# Side-chain edits in a nanobody against a bacterial toxin

The target was a bacterial toxin, or possibly one domain of it: MSDYRLIISPAARNDLKDIYQFGLRNWGASQSLRYLENLKERFWALTEQPLIGIERFELLPGMRSLPVESHIVFYQVRSKQIEIIRVLHGRQDPNRHIIK

The starting nanobody, numbered sequentially along its chain, was: QVQLVESGGGPVEAGGSLRLSCAASGRTDGLEVMAWFRQAPGKEREFLSVLRWKSGITSIADSVKGRFTMSRDPAKITVYLQMNGLKPEDTAVYYCAAEDVLSFFTIQDGDEDADWGQGTQVTVSS

Structure prediction before any mutation:
Amino acid sequence: MSDYRLIISPAARNDLKDIYQFGLRNWGASQSLRYLENLKERFWALTEQPLIGIERFELLPGMRSLPVESHIVFYQVRSKQIEIIRVLHGRQDPNRHIIK
Amino acid sequence: QVQLVESGGGPVEAGGSLRLSCAASGRTDGLEVMAWFRQAPGKEREFLSVLRWKSGITSIADSVKGRFTMSRDPAKITVYLQMNGLKPEDTAVYYCAAEDVLSFFTIQDGDEDADWGQGTQVTVSS
Repeated sequence: MSDYRLIISPAARNDLKDIYQFGLRNWGASQSLRYLENLKERFWALTEQPLIGIERFELLPGMRSLPVESHIVFYQVRSKQIEIIRVLHGRQDPNRHIIK
Repeated sequence: QVQLVESGGGPVEAGGSLRLSCAASGRTDGLEVMAWFRQAPGKEREFLSVLRWKSGITSIADSVKGRFTMSRDPAKITVYLQMNGLKPEDTAVYYCAAEDVLSFFTIQDGDEDADWGQGTQVTVSS
């Protein structure tokens, strides 16, 4: 088993809160919770296979992306850690939401 | 929101074994992960292992691989830490932690939003 640590950045935490709240308003608590569960299971899976996502060096050094459901998870692989940087809807422009 | 009670700590001779238990109660229907940590006097809290509740898949820190293993009993909503080949440097307070799926922090960082047990002391003598 990998010993990669999983970290969720403050921006990604806000993304997850927004995703949950949107789902709660539009689909109800049960479906919104299931969607969040799927996202978080993929985060944990990244600690087992850190390099599975597509390299996105054009956004930031070490950046990778992985589609999950209707969203794309943007994360960085560093020494013994996976940091979830953003969780953006597939129609959002990552250049507008990641690069500051 | 989730209550955690650790047990099974105590004194043990070097080379010996202990099995720690952590029983979860309260609102456990959203339980995502359970984990073990330890903290020796004057040191930072150290991550030891995590168990993903639904699958039972575990991950264990390199520092204790081969000596410690984590497992669960789903019926009792309990996790275990089997510790073998104990050394004096394993002396610490051992903590159980749990994280709900609605938590947006990770338990492996010792997240303040996780639910924490009171800890159980393990003392390894030579």

All complexes described here were modelled, and every binding outcome is a prediction drawn from those models rather than a measurement.

## 1. Position 107

The edit I to W at position 107, in the binder's CDR3 loop, lowered predicted affinity. The isoleucine had rested against target W44, whereas the variant could not be placed reliably on the target. The larger ring may not have fitted there, and the starting design was kept.

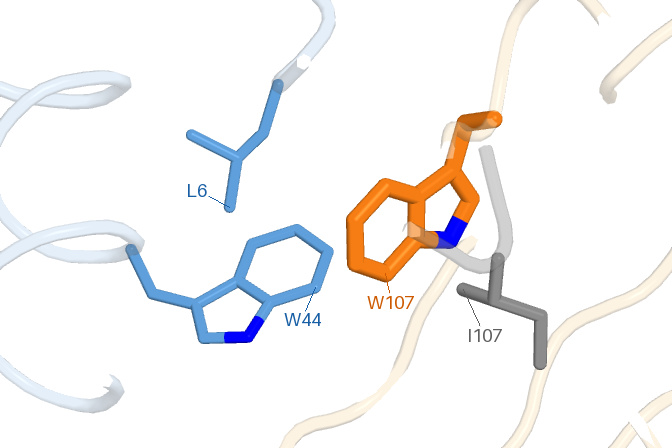
I to W at position 107, overlaid on the earlier pose near target L6 and W44, with the old side chain gray, the new one orange and target residues blue. Throughout, dashed lines are the polar contacts of just the one model drawn; only those that persist from model to model count as bonds in the text.

## 2. Position 101

With V to E at position 101 in CDR3, computed binding went up, and this variant became the best design so far. The glutamate kept the valine's contact with target L33 and its backbone hydrogen bond to K40, but no longer lay against E37.

The binder also shifted. Its F47 met target R5, its D62 lay against target K80, and its T58 formed a backbone hydrogen bond with target S2, while its E32 lost target K40 and W44. The benefit may have come from this repositioning, since the glutamate itself gained no partner.

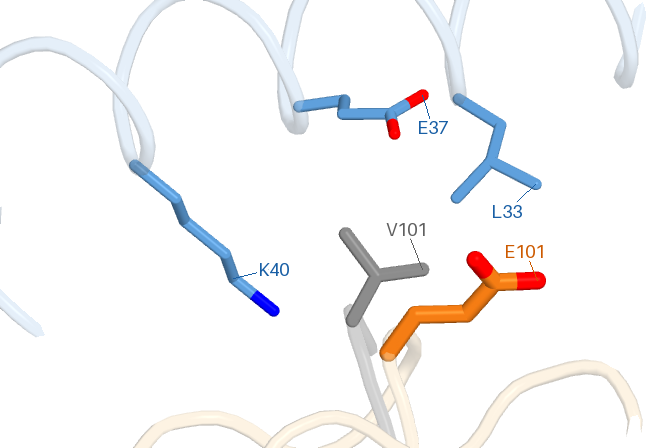
V to E at position 101, with target L33, E37 and K40.

## 3. Positions 101, 104, 105 and 109

This variant combined E to L at position 101, F to L at 104, F to Q at 105 and D to T at 109, and was predicted to bind worse. Binder L104 fell short of target Y20 and L36, which the phenylalanine had reached. Binder Q105 met only target R13, leaving the largely hydrophobic site around L6, I8, L16 and F43, and T109 traded a salt bridge with R13 for contact with I7.

Binder L101 regained target E37, and the pose shifted, undoing the previous variant's gains. Losing both aromatic rings was a plausible cost, although no edit was isolated. None was kept.

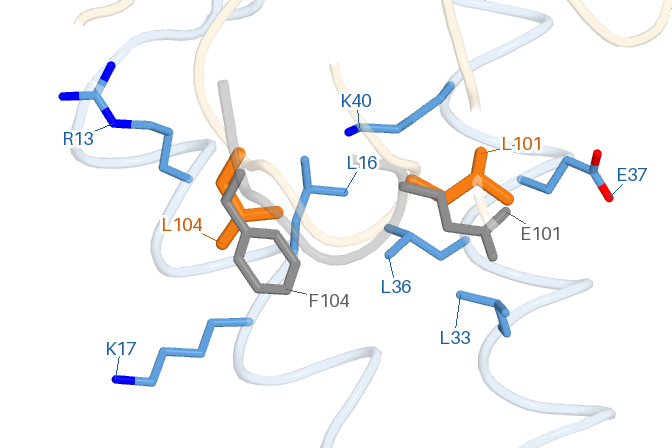
F to L at position 104 and E to L at 101, with target R13, L16, K17, L33, L36, E37 and K40.

## 4. Positions 57, 100, 102 and 106

Together, I to P at position 57, D to N at 100, L to Y at 102 and T to A at 106 strengthened predicted binding. In CDR2, the proline contacted target M1, where the isoleucine had met E48. Binder Y102 spanned target Y20 and L33, while the leucine had reached only Y20. Binder N100 still just grazed target K40, and A106 had no consistent partner.

Elsewhere, binder E32 and D111 gained salt bridges to target K40 and R13, respectively, and binder F105 reached target W44. Broader coverage by the tyrosine may have helped, but the credit belonged to the set. All four edits were carried forward.

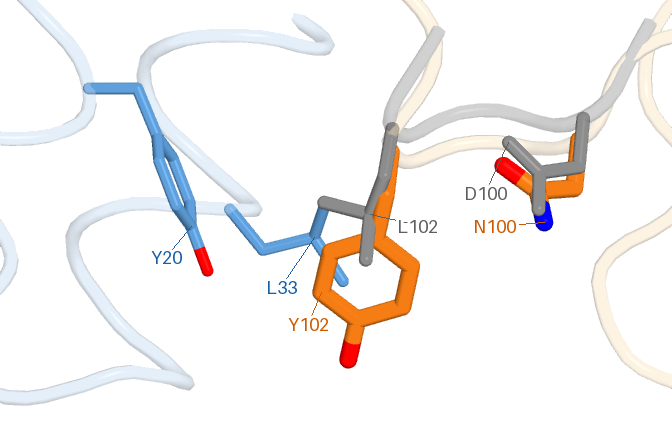
L to Y at position 102 and D to N at 100, with target Y20 and L33.

## 5. Position 59

Predicted affinity was much lower after S to I at position 59 in CDR2. The serine had sat lightly against target M1, S2, Y4 and R5. Isoleucine pressed on Y4 and R5, but binder P57 lost target M1 and binder T58 lost its backbone bond to S2. The branched side chain probably displaced the loop from the target's N-terminus. Despite new CDR3 contacts, the edit was dropped.

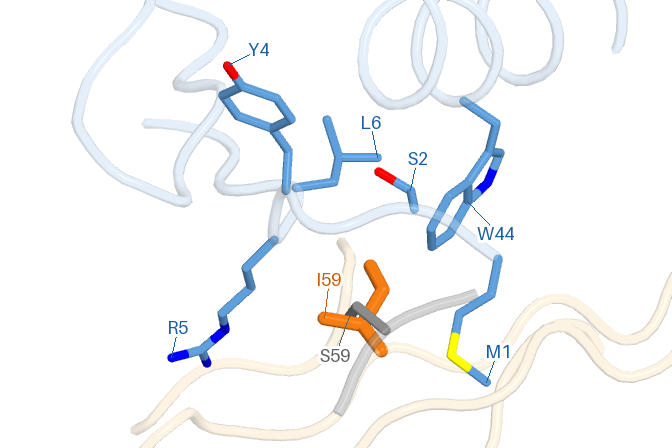
S to I at position 59, with target M1, S2, Y4, R5, L6 and W44.

## 6. Position 108

The calculation disfavored Q to F at position 108 in CDR3. The glutamine had lain along target I7 and I8 and hydrogen-bonded to the I8 backbone. Phenylalanine, whose side chain cannot make that bond, met L6 and W44 instead, and binder F105 lost target L16. Polar pairing with the target strand appeared to be worth more than the new hydrophobic contact, and glutamine stayed.

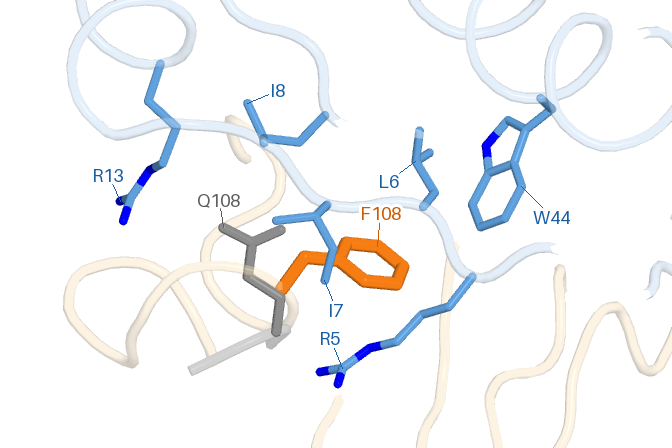
Q to F at position 108, with target R5, L6, I7, I8, R13 and W44.

## 7. Position 59

The edit S to A at position 59 weakened predicted binding. Alanine settled against target R5 in place of the serine's light contacts along the N-terminus, with no changes elsewhere. Because alanine is smaller, crowding could not be the whole explanation at this position, and the serine hydroxyl may have suited its polar surroundings. Serine was retained.

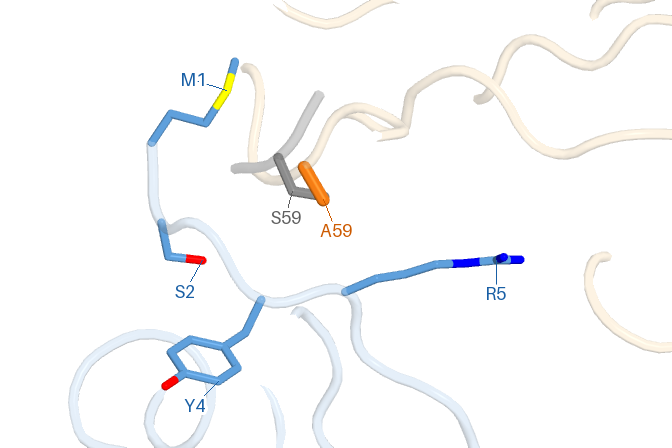
S to A at position 59, with target M1, S2, Y4 and R5.

## 8. Position 105

Computed binding went down with F to P at position 105. The phenylalanine had lain among target L6, I8, L16, K40, F43 and W44, bridging strand and helices, whereas proline reached only I8. Binder F104 also lost its backbone hydrogen bond to target R13. Proline probably left this hydrophobic pocket underfilled, and it was not adopted.

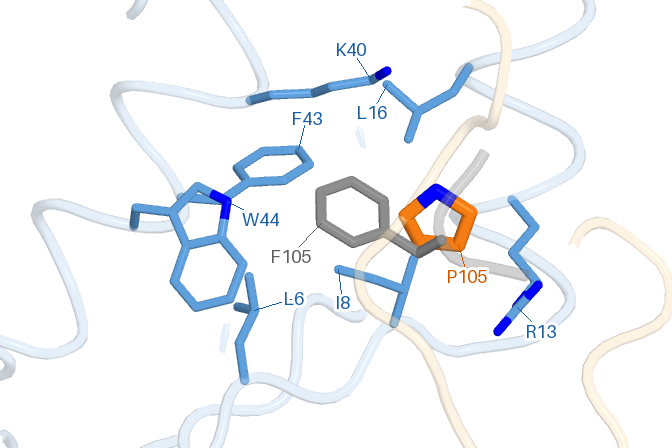
F to P at position 105, with target L6, I8, R13, L16, K40, F43 and W44.

## 9. Positions 101, 102, 104 and 108

A variant carrying E to V at position 101, Y to L at 102, F to G at 104 and Q to D at 108 was predicted to bind far worse. Binder F104 had covered target R13, L16, K17, Y20 and L36, and glycine held none of them consistently. Binder L102 lost target L33, and the shorter D108 lacked the glutamine's bond to the I8 backbone.

Binder V101 removed a negative charge near target E37, but any benefit was outweighed. The missing ring at 104 was a likely contributor, though not separable from the rest. The variant was discarded.

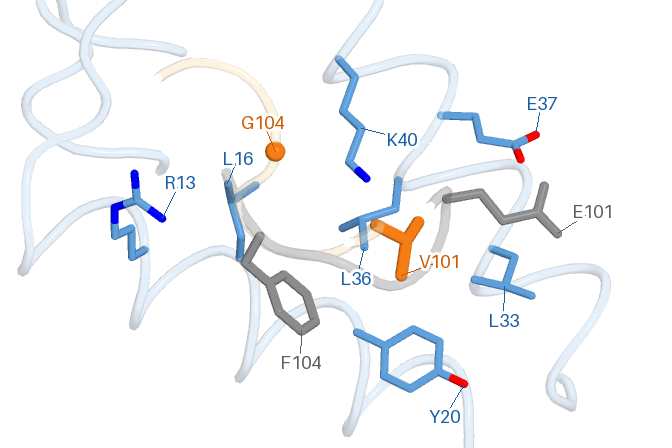
E to V at position 101 and F to G at 104, with target R13, L16, Y20, L33, L36, E37 and K40.

## 10. Positions 57, 104, 105 and 111

The combination of P to R at position 57, F to L at 104, F to L at 105 and D to S at 111 was strongly disfavored by the calculation. No dependable complex emerged, so new contacts could not be assigned. The edits had removed the proline beside target M1, both phenylalanine rings and the acid paired with target R13, perhaps too many supports at once. The best design so far was unchanged.

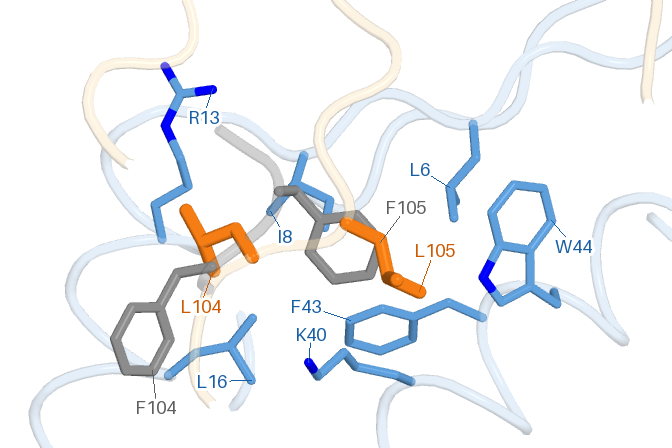
F to L at positions 105 and 104, with target L6, I8, R13, L16, K40, F43 and W44.

## 11. Position 103

Predicted affinity was essentially unchanged by S to G at position 103. The hydrogen bond to target K40 came from the binder's backbone, so glycine preserved it. Binder F104 and Q108 lost hydrogen bonds to target R13 and I8, respectively, without evident cost. The serine side chain seemed to matter little, but with nothing gained it was kept.

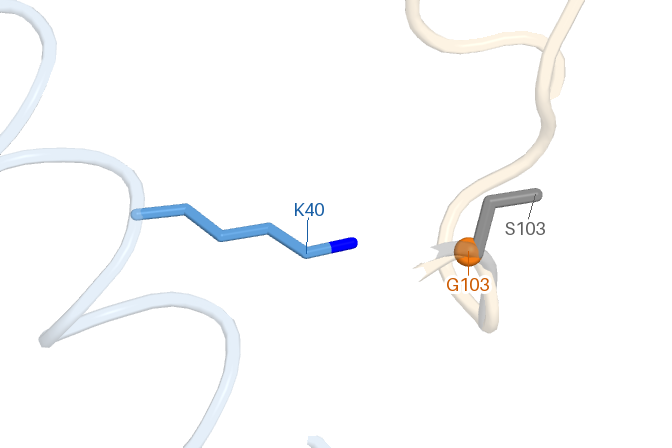
S to G at position 103, with target K40.

## 12. Position 109

After D to M at position 109, predicted binding was stronger. The aspartate had only brushed target R13, while methionine lay across I8, S9, P10 and R13, where the target strand runs into a helix. A long, flexible, nonpolar side chain probably covered this surface better than a short acid.

Nearby, the backbone bond of binder S103 moved from target K40 to R13, and binder Q108 gained target L6 while giving up its side-chain bond to I8. This variant became the best design so far.

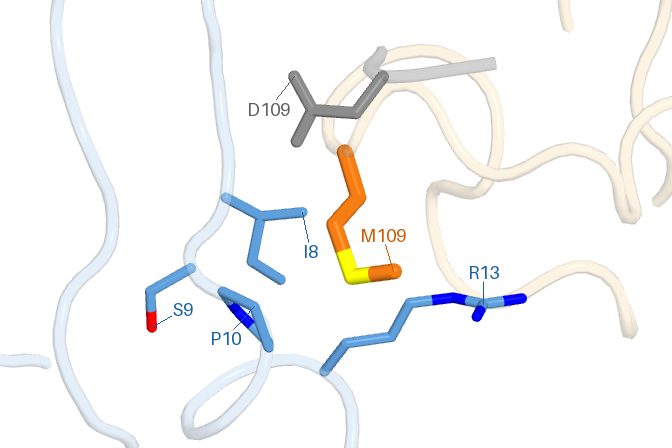
D to M at position 109, with the old binder overlaid on the new pose beside target I8, S9, P10 and R13.

## 13. Position 100

Computed binding fell sharply with N to K at position 100. Both residues made only marginal contact with target K40, but binder Q108 lost its backbone pairing with target I8, and M109 lost S9. Repulsion between the lysines or a disturbed CDR3 shape was possible, although the direct contacts did not explain so large a drop. Asparagine remained.

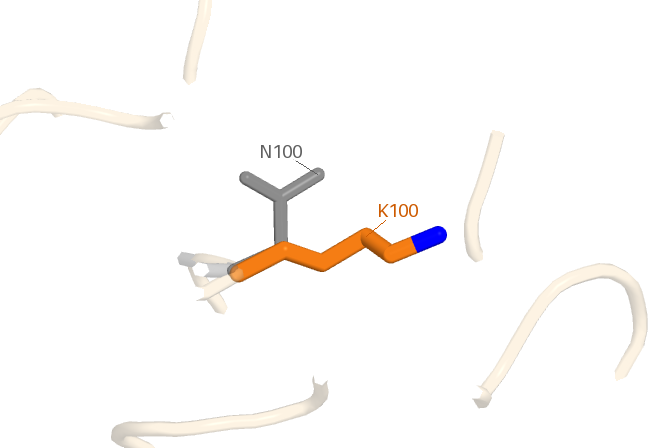
N to K at position 100, with no target residue near enough to be drawn.

## 14. Positions 57, 104, 108 and 109

The variant with P to I at position 57, F to G at 104, Q to D at 108 and M to D at 109 had much lower predicted affinity. Binder I57 left target M1, and G104 retained only a trace of contact with R13. Binder D108 no longer paired with the I8 backbone, and D109 had no stable partner. Glycine and short acids presumably could not replace the lost nonpolar surface, though the individual costs were unresolved. No edit was carried forward.

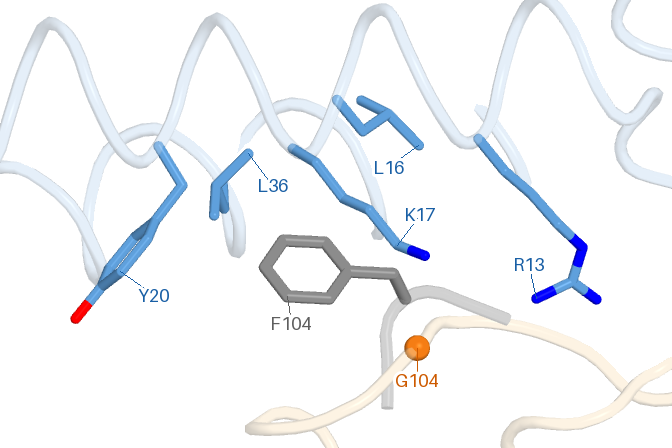
F to G at position 104, with target R13, L16, K17, Y20 and L36.

## 15. Position 105

With F to I at position 105, the binder was predicted to bind much worse. Isoleucine contacted target R13 rather than the pocket lined by L6, I8, L16, K40, F43 and W44, and binder Y102 lost target Y20. As with proline, a smaller nonpolar residue was insufficient, suggesting that the pocket needed the ring's size and flat shape. Phenylalanine was retained.

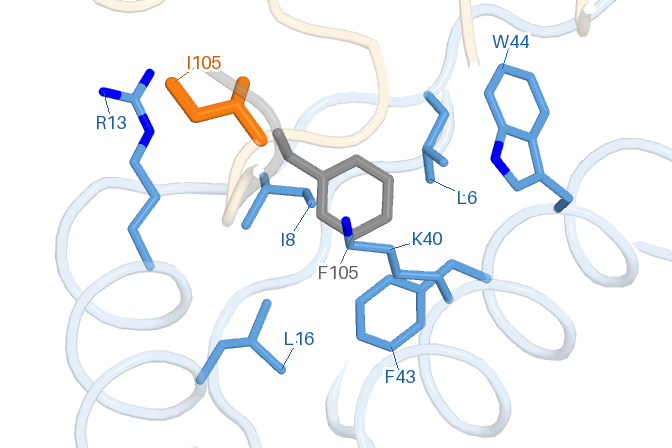
F to I at position 105, with target L6, I8, R13, L16, K40, F43 and W44.

## 16. Position 102

The edit Y to N at position 102 made predicted binding far weaker. Tyrosine had covered target Y20 and L33, whereas asparagine scarcely reached L33, and neighboring binder E101 lost that leucine too. A short amide was apparently a poor match for this hydrophobic patch between helices, so tyrosine stayed.

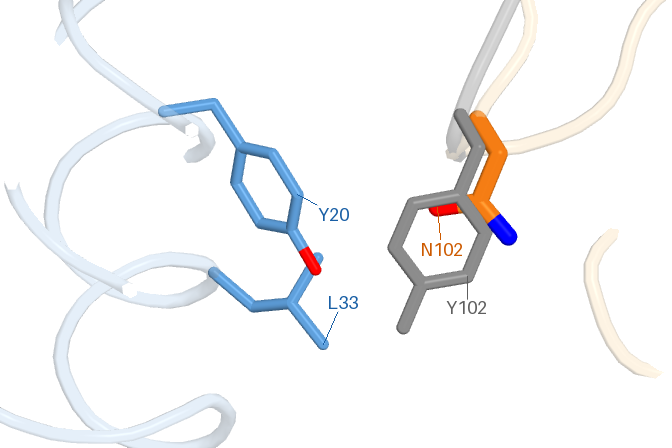
Y to N at position 102, with target Y20 and L33.

## 17. Positions 59, 104, 106 and 109

The calculation heavily disfavored the combination of S to Y at position 59, F to W at 104, A to N at 106 and M to I at 109. Binder Y59 lay against target D3, Y4 and R5, and N106 against R13. However, binder W104 missed target Y20 and the backbone bond to R13, while I109 met I7 instead of the methionine's patch. Binder Y102 also lost target Y20. Added bulk may have unseated CDR3, but no single edit could be blamed, and all were dropped.

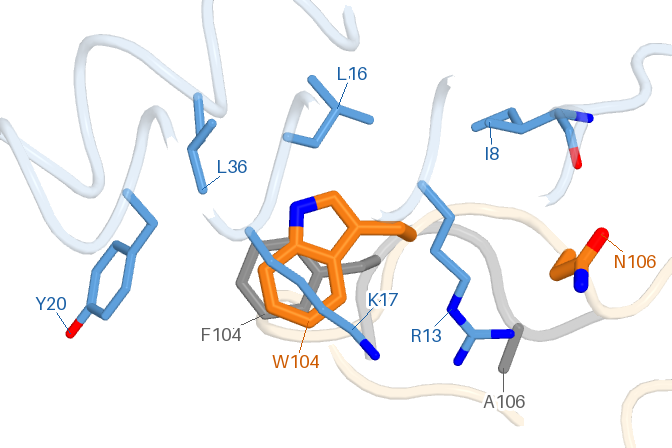
F to W at position 104 and A to N at 106, with target I8, R13, L16, K17, Y20 and L36.

## 18. Position 59

Predicted affinity was far lower with S to E at position 59. Glutamate lay against target R5 without forming a salt bridge, and binder M109 lost target S9. Like the other replacements here, it exchanged the serine's light, distributed contacts for firmer contact with R5. The site seemed to prefer a small polar residue, although the contacts left the size of the loss unexplained. The edit was not kept.

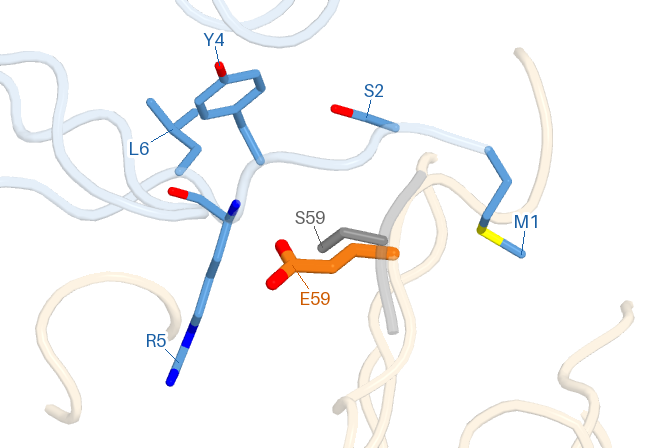
S to E at position 59, with target M1, S2, Y4, R5 and L6.

## What the target wants from a binder

The best design overall was variant 12, which carried V to E at position 101, I to P at 57, D to N at 100, L to Y at 102, T to A at 106 and D to M at 109. Its interface was confidently modelled, and its predicted binding was much stronger than at the start.

Its sequence was: QVQLVESGGGPVEAGGSLRLSCAASGRTDGLEVMAWFRQAPGKEREFLSVLRWKSGPTSIADSVKGRFTMSRDPAKITVYLQMNGLKPEDTAVYYCAAENEYSFFAIQMGDEDADWGQGTQVTVSS

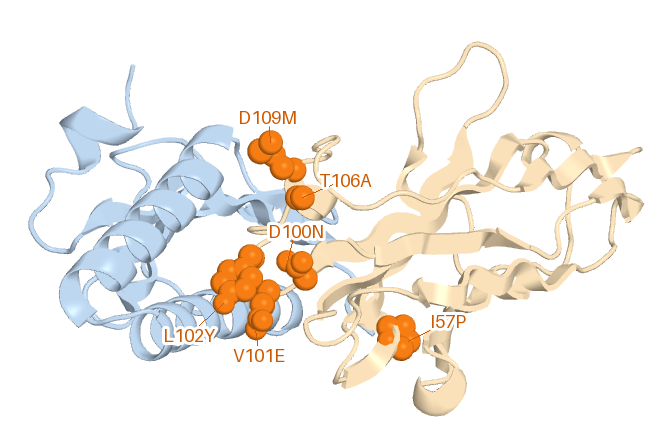
The final complex, with the target pale blue, the binder pale orange and side chains differing from the start shown as orange spheres.

The predictions favored an interface carried by large hydrophobic side chains in CDR3. Binder F105 filled the pocket around target L6, I8, L16, F43 and W44, binder Y102 covered target Y20 and L33, and the flexible M109 lay over target I8 to P10 and R13. Single edits supported each choice. Binder F104 covered the helical surface from target R13 to Y20 and L36, and every variant lacking it was disfavored, although it was never edited alone.

Around this core, the calculation favored glutamine at binder position 108 beside the target strand, serine at 59 beside the N-terminus, and glutamate over valine at 101, possibly through its effect on the pose. Modelled salt bridges joined binder E32, R52, D62, K65 and D111 to target K40, E41, K80, D3 and R13, respectively, but were not tested individually. Position 103 tolerated glycine.

The edits to avoid, according to the predictions, were shrinking the aromatic residues at binder positions 102 and 105, replacing S59, placing lysine at 100, and introducing tryptophan at 107 or phenylalanine at 108. Hydrophobic bulk was favored where it extended coverage of the target while leaving the core contacts in place.